The starting design is an antibody Fv against a Pseudomonadota protein containing an (S)-ureidoglycine aminohydrolase cupin domain. All structures and binding outcomes here are computed, not measured.

Target: MTIQKFADVTTAELPSLDLPGIDALMKDFATQGTSGAPITFGMFRMSSGEPLAYDYEFDEYKLVLEGEIDVKDESGTTTTFTTGDVIQFAKGDKVVFSSASTGLAFYVAQR

Starting design: VH: EVQLVESGGGLVQPGGSLRLSCAASGYTFTSYGLHWVRQAPGKGLEWVARVEPSSGSTSYNQKFKGRFTLSVDNSKNTAYLQMNSLRAEDTAVYYCARGVHDWWGQGTLVTVSS VL: DIQMTQSPSSLSASVGDRVTITCRSSQSVTAGHMVHQLHWYQQKPGKAPKLLIYTVKRLQSGVPSRFSGSGSGTDFTLTISSLQPEDFATYFCSQYYDGISTFGQGTKVEIK

The predicted pose of the binder on its target:
């Protein structure tokens, strides 16, 4: 049987990343696929605090489910994503996550 | 001005129990996981356990499975490490630390000896 | 279980030397992880450890710029560009993933 339910992921308790001054929660829930093309989904919450810098080594989409997530790109441009918005990240992107309040996103990544 | 203060260390016989406390102040207690890390005399650092204060969710080093229980009292900004069935090899300084691991307490010594 | 192996276990150096310490993880820190939680700590005798570098290369507030971190995958390096008297200490790497933290065994840096 290959169909599997992951219940209540949008309300699951997420562990802190525990990084200095950074209020971010994240959990990978499952990874599937062949060794050359794995796919992982999970949940990410970014809240106000120190920003989270991140260097992508894989492709990813985030769908914002609640609130707002700010993403600053290498040009220094910050874009705010709110409920219903999808964020595309490509391998090689260097970004900074922040939020003026809090934002929750579902993500799917090739990793 | 973040402060983490461990207490409850001391001398205990093998097979005994001890409860350590970590009192936190100077930050929002529920914003970070709270960890216990120990160091035996002359040895390196060994991670023991983590609690997420908001949910009470815990993670443990499998080496201590079933003997150590980590909990929190959010009304007191305090985490507790209950250690049971203590052995001589559990002799160490026990630190509490915020997150990974930008603030550390000064440690409390646990000595397990006959 | 993830294993973290540091090299060397100890080294002797003089003030002004460039010092390099390596840390190897038994599992990739970068593959399948959104955040590369590889951290470095300094510990002096009788003191609690102090965070130096978090997420491979980010300098903790108040840490001198002579400290730097690099690496990817399973192999990571802490570099001290010009060793100072206060840098004689034991250094630990760690990896943190999914609520679990693992330390390397430590590298003692001693005065020559």
């Amino acid at each position: 049987m290959t169909i599997q339910k992951f219940a209540d992921v949008t309300t699951a308790e997420l562990p802190s990343l525990d990084l200095p001054g950074i209020d971010a929660l994240m959990k990978d829930f499952a990874t599937q696929g062949t060794s050359g093309a794995p796919i992982t989904f999970g949940m990410f919450r970014m809240s106000s605090g120190e920003p989270l810098a991140y260097d992508y080594e894989f492709d990813e989409y985030k769908l914002v489910l609640e609130g707002e997530i700010d993403v600053k790109d290498e040009s220094g441009t910050t874009t705010t994503f709110t409920t219903g918005d999808v964020i595309q990240f490509a391998k090689g992107d260097k970004v900074v996550f922040s939020s003026a309040s809090t934002g929750l996103a579902f993500y799917v990544a090739q990793r | 001005e973040v402060q983490l203060v461990e207490s409850g260390g001391g001398l205990v016989q093998p097979g005994g129990s001890l409860r350590l406390s970590c009192a936190a102040s100077g930050y929002t207690f529920t914003s970070y996981g709270l960890h216990w890390v120990r160091q035996a005399p002359g040895k390196g650092l060994e991670w023991v356990a983590r609690v997420e204060p908001s949910s009470g969710s815990t993670s443990y080093n499998q080496k201590f499975k079933g003997r150590f229980t980590l909990s929190v009292d959010n009304s007191k900004n305090t985490a507790y490490l209950q250690m049971n069935s203590l052995r001589a090899e559990d002799t160490a300084v026990y630190y509490c630390a915020r997150g990974v691991h930008d603030w550390w307490g000064q440690g409390t010594l646990v000595t397990v000896s006959s | 279980d993830i294993q973290m192996t540091q090299s060397p276990s100890s080294l002797s150096a003089s003030v002004g030397d460039r010092v390099t310490i390596t840390c190897r993880s038994s599992q990739s820190v970068t593959a399948g992880h959104m955040v590369h939680q590889l951290h470095w700590y300094q510990q002096k005798p009788g003191k609690a450890p102090k965070l130096l570098i978090y997420t491979v290369k980010r300098l903790q507030s108040g840490v001198p710029s002579r400290f730097s971190g690099s690496g990817s995958g399973t192999d990571f390096t802490l570099t001290i560009s010009s060793l100072q008297p206060e840098d004689f200490a034991t250094y630990f790497c760690s990896q943190y993933y999914d609520g679990i933290s693992t330390f390397g065994q430590g590298t003692k840096v001693e005065i020559k």

H: and L: mark the binder's heavy and light chains, each numbered sequentially, and unprefixed residues belong to the target. The Fv grips the loop from Ser16 to Gly21. Asp18 forms a salt bridge with H:Arg50 and hydrogen bonds with H:His35, L:Tyr96 and the backbones of H:Gly33 and H:Val100. Beside this, CDR-L1 reaches the target's strands, setting L:Met34 against Met26, Phe44 and Tyr54.

## Glycine at L:54

Glycine in place of L:Tyr54 is predicted to bind worse than the starting design, our current lead. This framework tyrosine, next to CDR-L2, rests against Pro20. The mutant has no reliable pose to inspect, but rings stack well on proline, and glycine presumably removes that support.

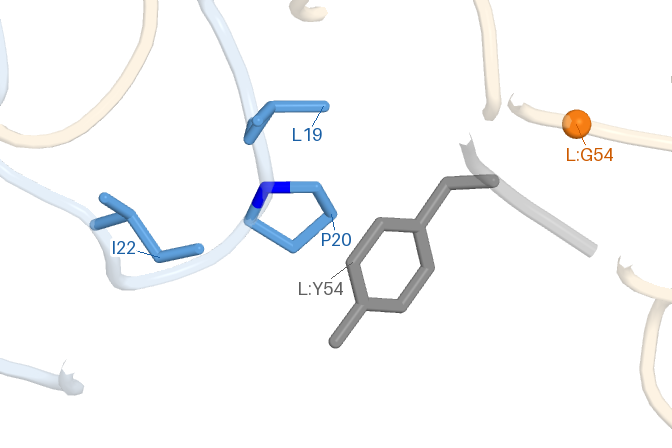
Glycine in place of L:Tyr54 near Leu19, Pro20 and Ile22, with the old side chain gray, the new residue orange and target residues blue. Each close-up shows one of several predicted models, with close polar atoms joined by dashes; the description keeps to bonds found in a majority of the models.

## Asparagine at L:54

With asparagine in place of L:Tyr54, the modelled binder falls far behind the current lead. The pose is again uncertain. A small polar amide is probably a poor replacement for the broad face that covers Pro20, so the tyrosine stays.

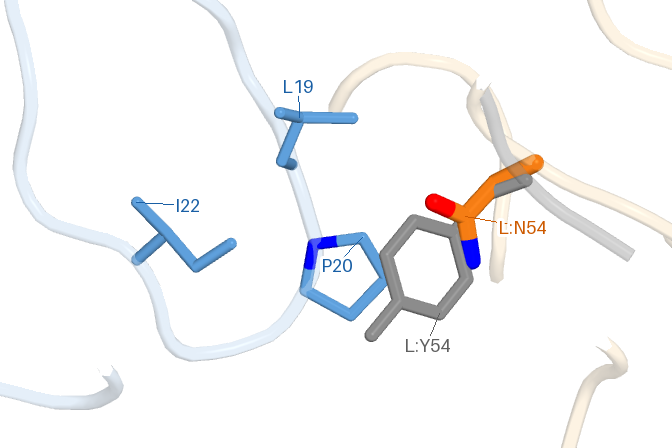
Asparagine in place of L:Tyr54, near Leu19, Pro20 and Ile22.

## Arginine at L:35

Arginine in place of L:Val35 raises predicted affinity, and this mutant becomes the current lead. The CDR-L1 valine touches Leu17 and Tyr54, whereas arginine reaches Asp28 and forms a salt bridge. L:Met34 also picks up Leu17 and Leu52, and L:Arg58 meets Ala53. The benefit may come from this wider settling as well as the charge pair.

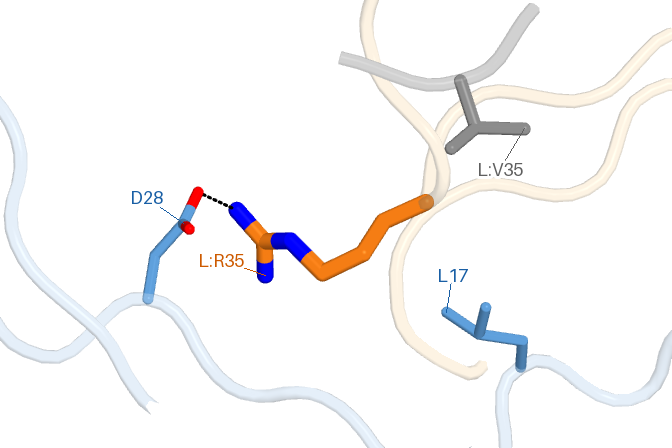
Arginine in place of L:Val35 by Leu17 and Asp28, with the old binder laid onto the new pose.

## Tyrosine at H:102, leucine at L:32

Tyrosine in place of H:Asp102, together with leucine in place of L:Gly32, is expected to weaken binding greatly. In the lead, the CDR-H3 aspartate touches Pro20 and hydrogen bonds to the Gly21 backbone, while the CDR-L1 glycine's backbone bonds to the target's Tyr54. The mutant yields no trustworthy pose. Either added bulk could be responsible, and neither is kept.

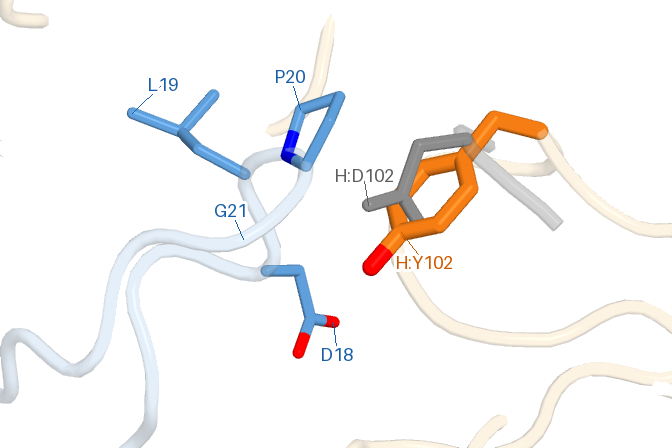
Tyrosine in place of H:Asp102, beside the loop from Asp18 to Gly21.

## Serine at L:33

For serine in place of L:His33, the computed verdict is no real difference. This CDR-L1 histidine hydrogen bonds to Asp28 and Arg111 and leans on the latter, while serine only grazes the target's Tyr54. Those histidine contacts seem to be worth little overall. The lead is unchanged.

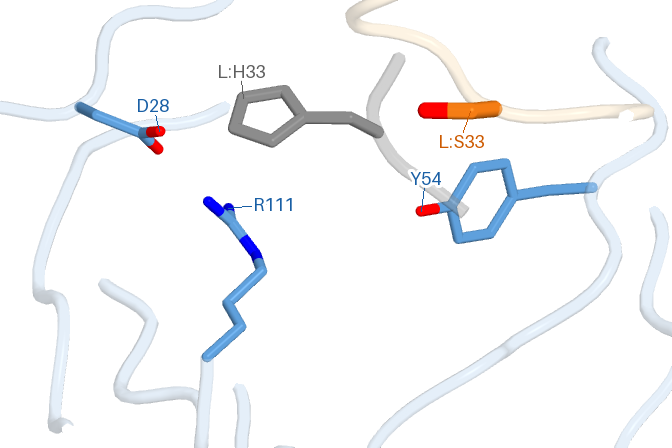
Serine in place of L:His33, with Asp28, Tyr54 and Arg111.

## Glutamate at L:57

Glutamate in place of L:Lys57 is predicted to be far worse than the current lead. The CDR-L2 lysine pairs with Asp55, despite lying near Lys94. Glutamate puts acid beside acid, and L:Arg58 loses its own bridge to Asp55. Contacts with Met26 and Pro20 also go. Repulsion is the likely cause, and a new bridge from L:Arg35 to the target's Glu57 does not compensate.

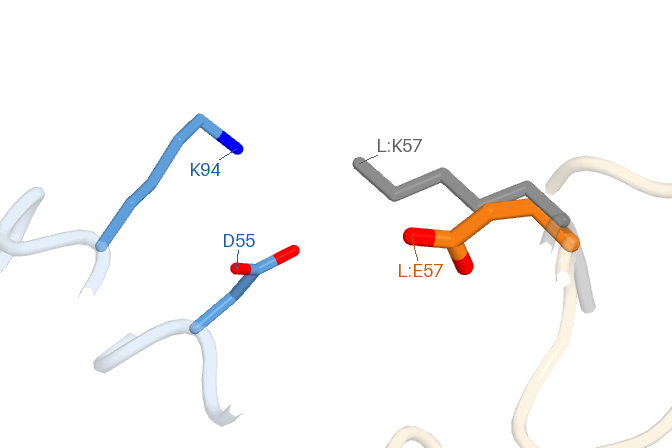
Glutamate in place of L:Lys57, near Asp55 and Lys94.

## Tyrosine at L:37

With tyrosine in place of L:Gln37, modelled binding about matches the current lead. Both residues touch Leu19 from CDR-L1, but only glutamine hydrogen bonds to the Leu17 backbone. Meanwhile L:Arg35 gains Pro15 and a bond to the Ser16 backbone, and L:Met34 leaves Leu52. It looks like an even trade, and glutamine stays.

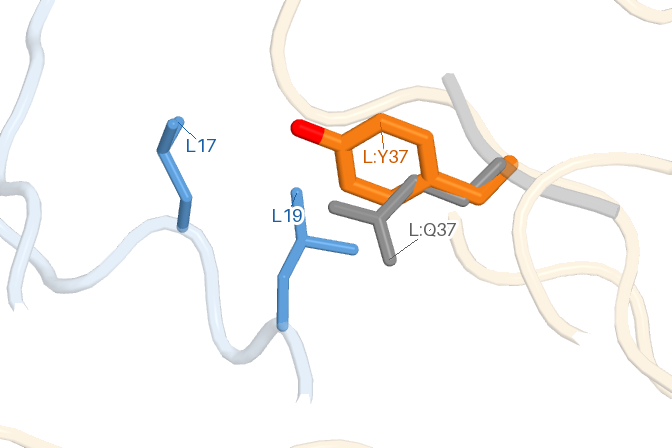
Tyrosine in place of L:Gln37, next to Leu17 and Leu19.

## Serine at H:52

Predicted affinity drops steeply with serine in place of H:Glu52. The CDR-H2 glutamate lies against Pro15 and hydrogen bonds to the Ser16 backbone. Serine makes no lasting contact, and H:Ser31 also loses its bond to Ser16. Serine is probably too short to support this end of the loop.

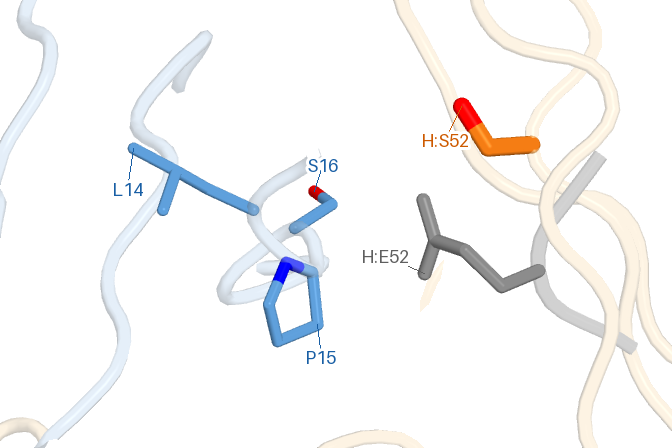
Serine in place of H:Glu52, alongside Leu14, Pro15 and Ser16.

## Leucine at L:60

Leucine in place of L:Gln60 is expected to tighten binding, making this the current lead. Both side chains contact Pro20 from CDR-L2, and no other contacts change. A plausible explanation is that proline's hydrocarbon ring is better matched by a nonpolar neighbour than by an amide, which is costly to strip of water.

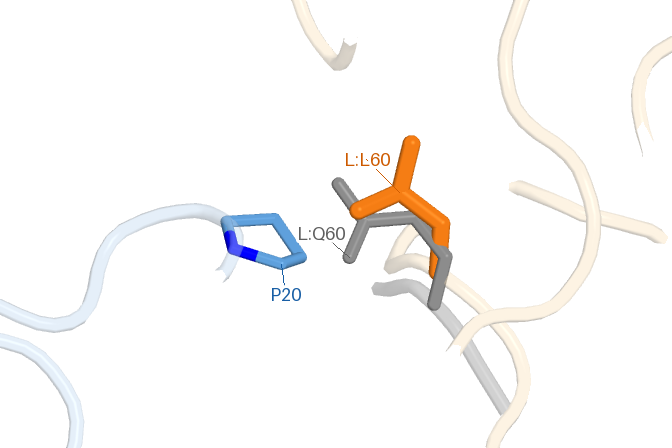
Leucine in place of L:Gln60, against Pro20.

## Arginine at H:33

Arginine in place of H:Gly33 comes out far worse in the prediction. It keeps the CDR-H1 glycine's backbone bond to Asp18 and adds a salt bridge there, packing on Pro15 and a bond to the Ser16 backbone. However, H:His35 and H:Arg50 lose Asp18, and H:Ser31 loses Ser16. The large side chain seems to crowd an already well-served site.

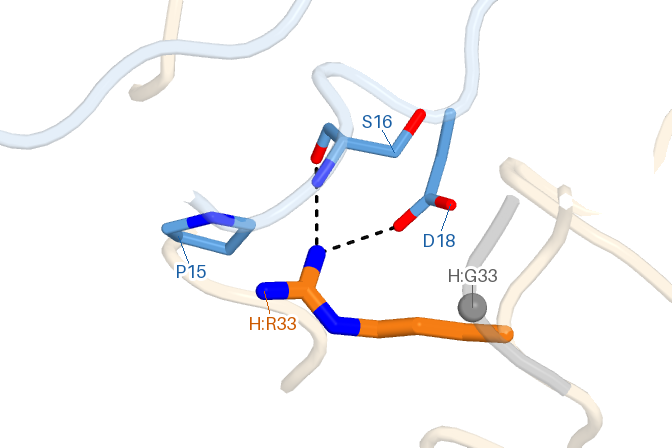
Arginine in place of H:Gly33, with Pro15, Ser16 and Asp18.

## Valine at L:96

Valine in place of L:Tyr96 is predicted to bind much worse than the current lead. The CDR-L3 tyrosine both packs against Asp18 and hydrogen bonds to it, while valine has no stable target contact. L:Met34 also loses Met26, Phe44 and Leu52, suggesting that the tyrosine helps position the wider interface.

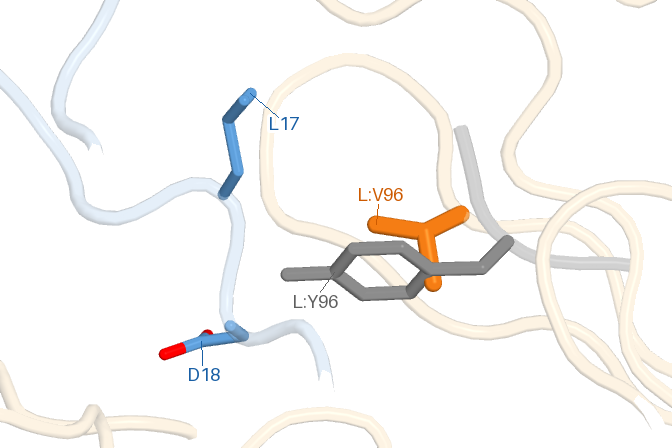
Valine in place of L:Tyr96, near Leu17 and Asp18.

## Lysine at L:96

With lysine in place of L:Tyr96, the modelled binder trails the current lead badly. Lysine does reach Asp18 and forms a salt bridge, but H:His35 loses its bond there and H:Glu52 ends up near Asp18's like charge. Taken with valine, this suggests that tyrosine's rigid ring and well-placed hydroxyl matter more than an opposite charge.

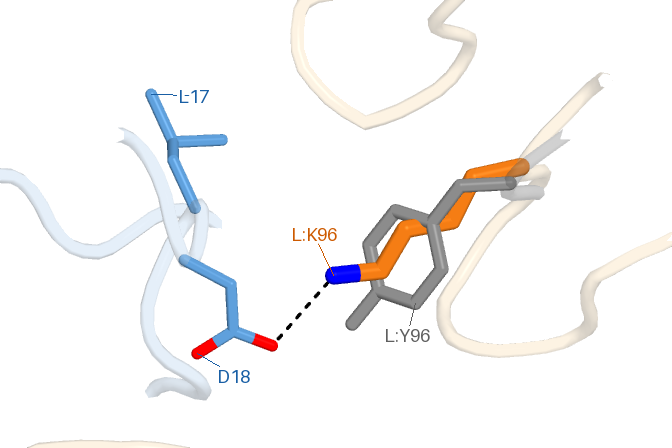
Lysine in place of L:Tyr96, near Leu17 and Asp18.

## Serine at H:102, phenylalanine at L:60

Combining serine in place of H:Asp102 with phenylalanine in place of L:Leu60 sharply lowers predicted affinity. Both positions still touch Pro20, and contacts with Arg111 and Leu19 appear elsewhere. The contacts do not explain the drop, and neither substitution can be singled out.

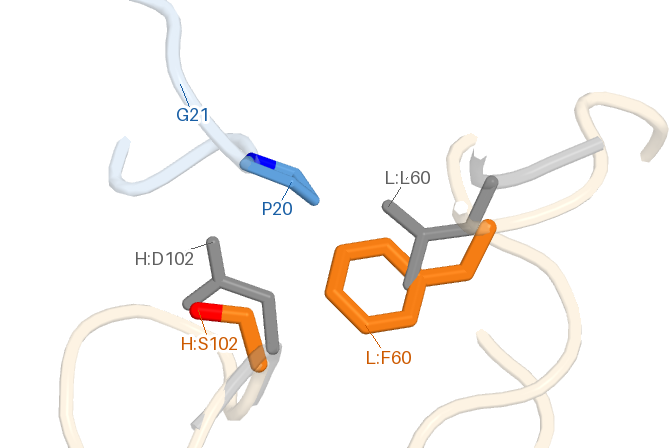
Serine in place of H:Asp102 and phenylalanine in place of L:Leu60, by Pro20 and Gly21.

## Isoleucine at H:100

Isoleucine in place of H:Val100 is expected to weaken binding. It retains the CDR-H3 valine's packing and backbone-to-backbone bond with Asp18, and it also reaches Pro20. No lost contact accounts for the result, though the extra carbon may overfill a snug space.

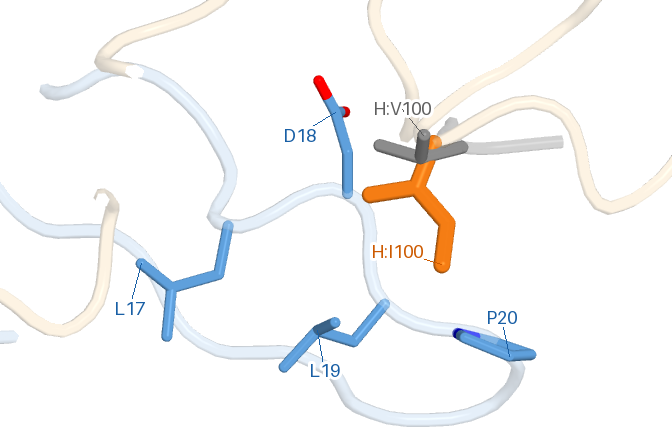
Isoleucine in place of H:Val100, along the loop from Leu17 to Pro20.

## Tyrosine at H:102

For tyrosine in place of H:Asp102, this time alone, the computed verdict is worse. Tyrosine touches Pro20 as aspartate does, but H:Ser31 loses Ser16, H:His35 loses Asp18 and H:Glu52 loses Pro15. The ring may nudge the heavy chain away from the loop, outweighing new light-chain contacts with Leu19 and Arg111.

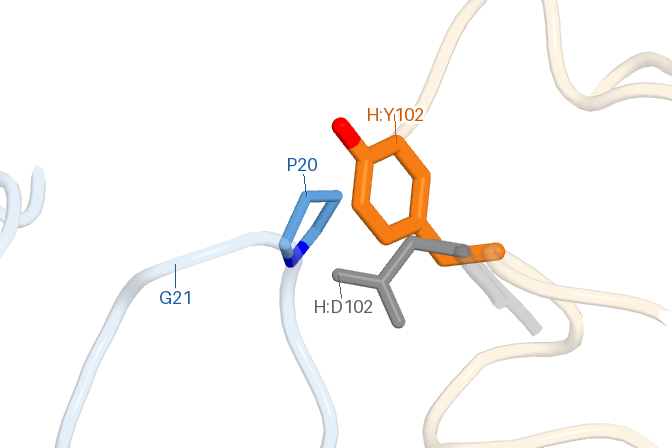
Tyrosine in place of H:Asp102, by Pro20 and Gly21.

## Asparagine at H:50, phenylalanine at L:54

Asparagine in place of H:Arg50, together with phenylalanine in place of L:Tyr54, is predicted to bind better and becomes the current lead. Phenylalanine keeps a ring against Pro20. In CDR-H2, asparagine gives up arginine's Asp18 salt bridge and Ser16 backbone bond, making no regular contact of its own. H:His35 and H:Glu52 lose hydrogen bonds too, while L:His33 gains Met26 and Arg111. These contacts do not readily explain the gain, which belongs to the pair.

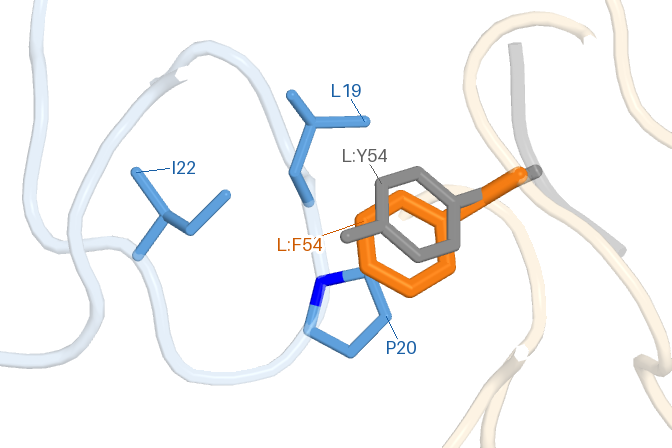
Phenylalanine in place of L:Tyr54, near Leu19, Pro20 and Ile22.

## Arginine at H:50, isoleucine at L:56

With arginine in place of H:Asn50 and isoleucine in place of L:Val56, the modelled binder falls far below the current lead. The Asp18 salt bridge returns, but L:His33 loses Met26, and L:Arg35 loses the contacts it has in the lead with Pro15 and Leu17. Neither residue at L:56, in CDR-L2, steadily touches the target, though an indirect effect is possible. Either substitution could be responsible.

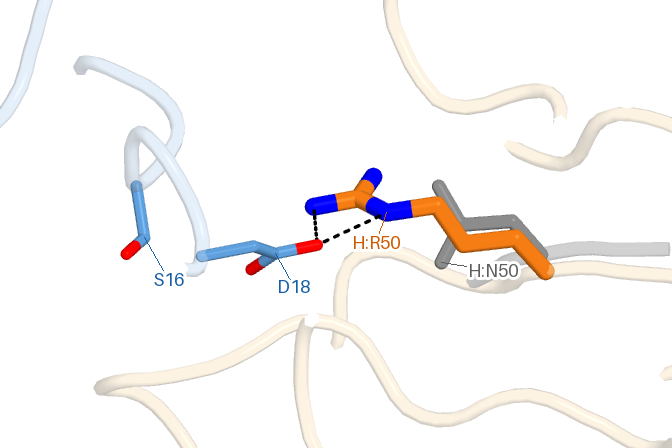
Arginine in place of H:Asn50, near Ser16 and Asp18.

## The resulting design

The best design carries L:Arg35, L:Leu60, H:Asn50 and L:Phe54. It has a confidently modelled interface and is predicted to bind far better than the start.

Final design: VH: EVQLVESGGGLVQPGGSLRLSCAASGYTFTSYGLHWVRQAPGKGLEWVANVEPSSGSTSYNQKFKGRFTLSVDNSKNTAYLQMNSLRAEDTAVYYCARGVHDWWGQGTLVTVSS VL: DIQMTQSPSSLSASVGDRVTITCRSSQSVTAGHMRHQLHWYQQKPGKAPKLLIFTVKRLLSGVPSRFSGSGSGTDFTLTISSLQPEDFATYFCSQYYDGISTFGQGTKVEIK

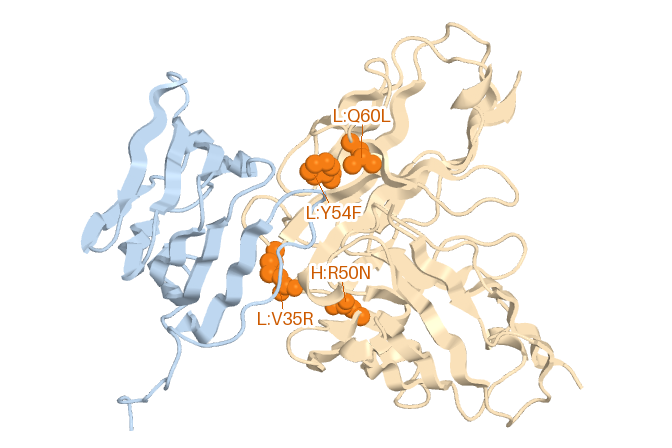
The whole final complex, with the target pale blue, the binder pale orange and side chains that differ from the start as orange spheres.

## What the predictions favor

The predictions favor a close fit around the loop from Pro15 to Gly21. Asp18 is held by neutral hydrogen bonds from L:Tyr96 and the backbones of H:Gly33 and H:Val100, with no salt bridge in the final design. Keep the tyrosine, glycine and valine, and avoid forcing a positive charge into H:33 or L:96.

Pro20 appears to want an aromatic ring at L:54 and a moderate nonpolar side chain such as leucine at L:60. Aspartate remains the best option tried at H:102. Near Pro15 and Ser16, glutamate is favored over serine at H:52.

On the strands, L:Met34, never varied, fills a hydrophobic patch that includes Met26, Phe44, Leu52, Tyr54 and Phe97. Arginine is favored at L:35, where it ends up against Pro15, Leu17 and Met26 and bonded to the Ser16 backbone, so its reach may matter as much as its charge. Opposite Asp55, keep L:57 positive and avoid an acid. L:33 and L:37 each tolerate the alternative tried. Above all, be wary of adding bulk around the loop just to gain a contact, since several such mutants are predicted to bind worse.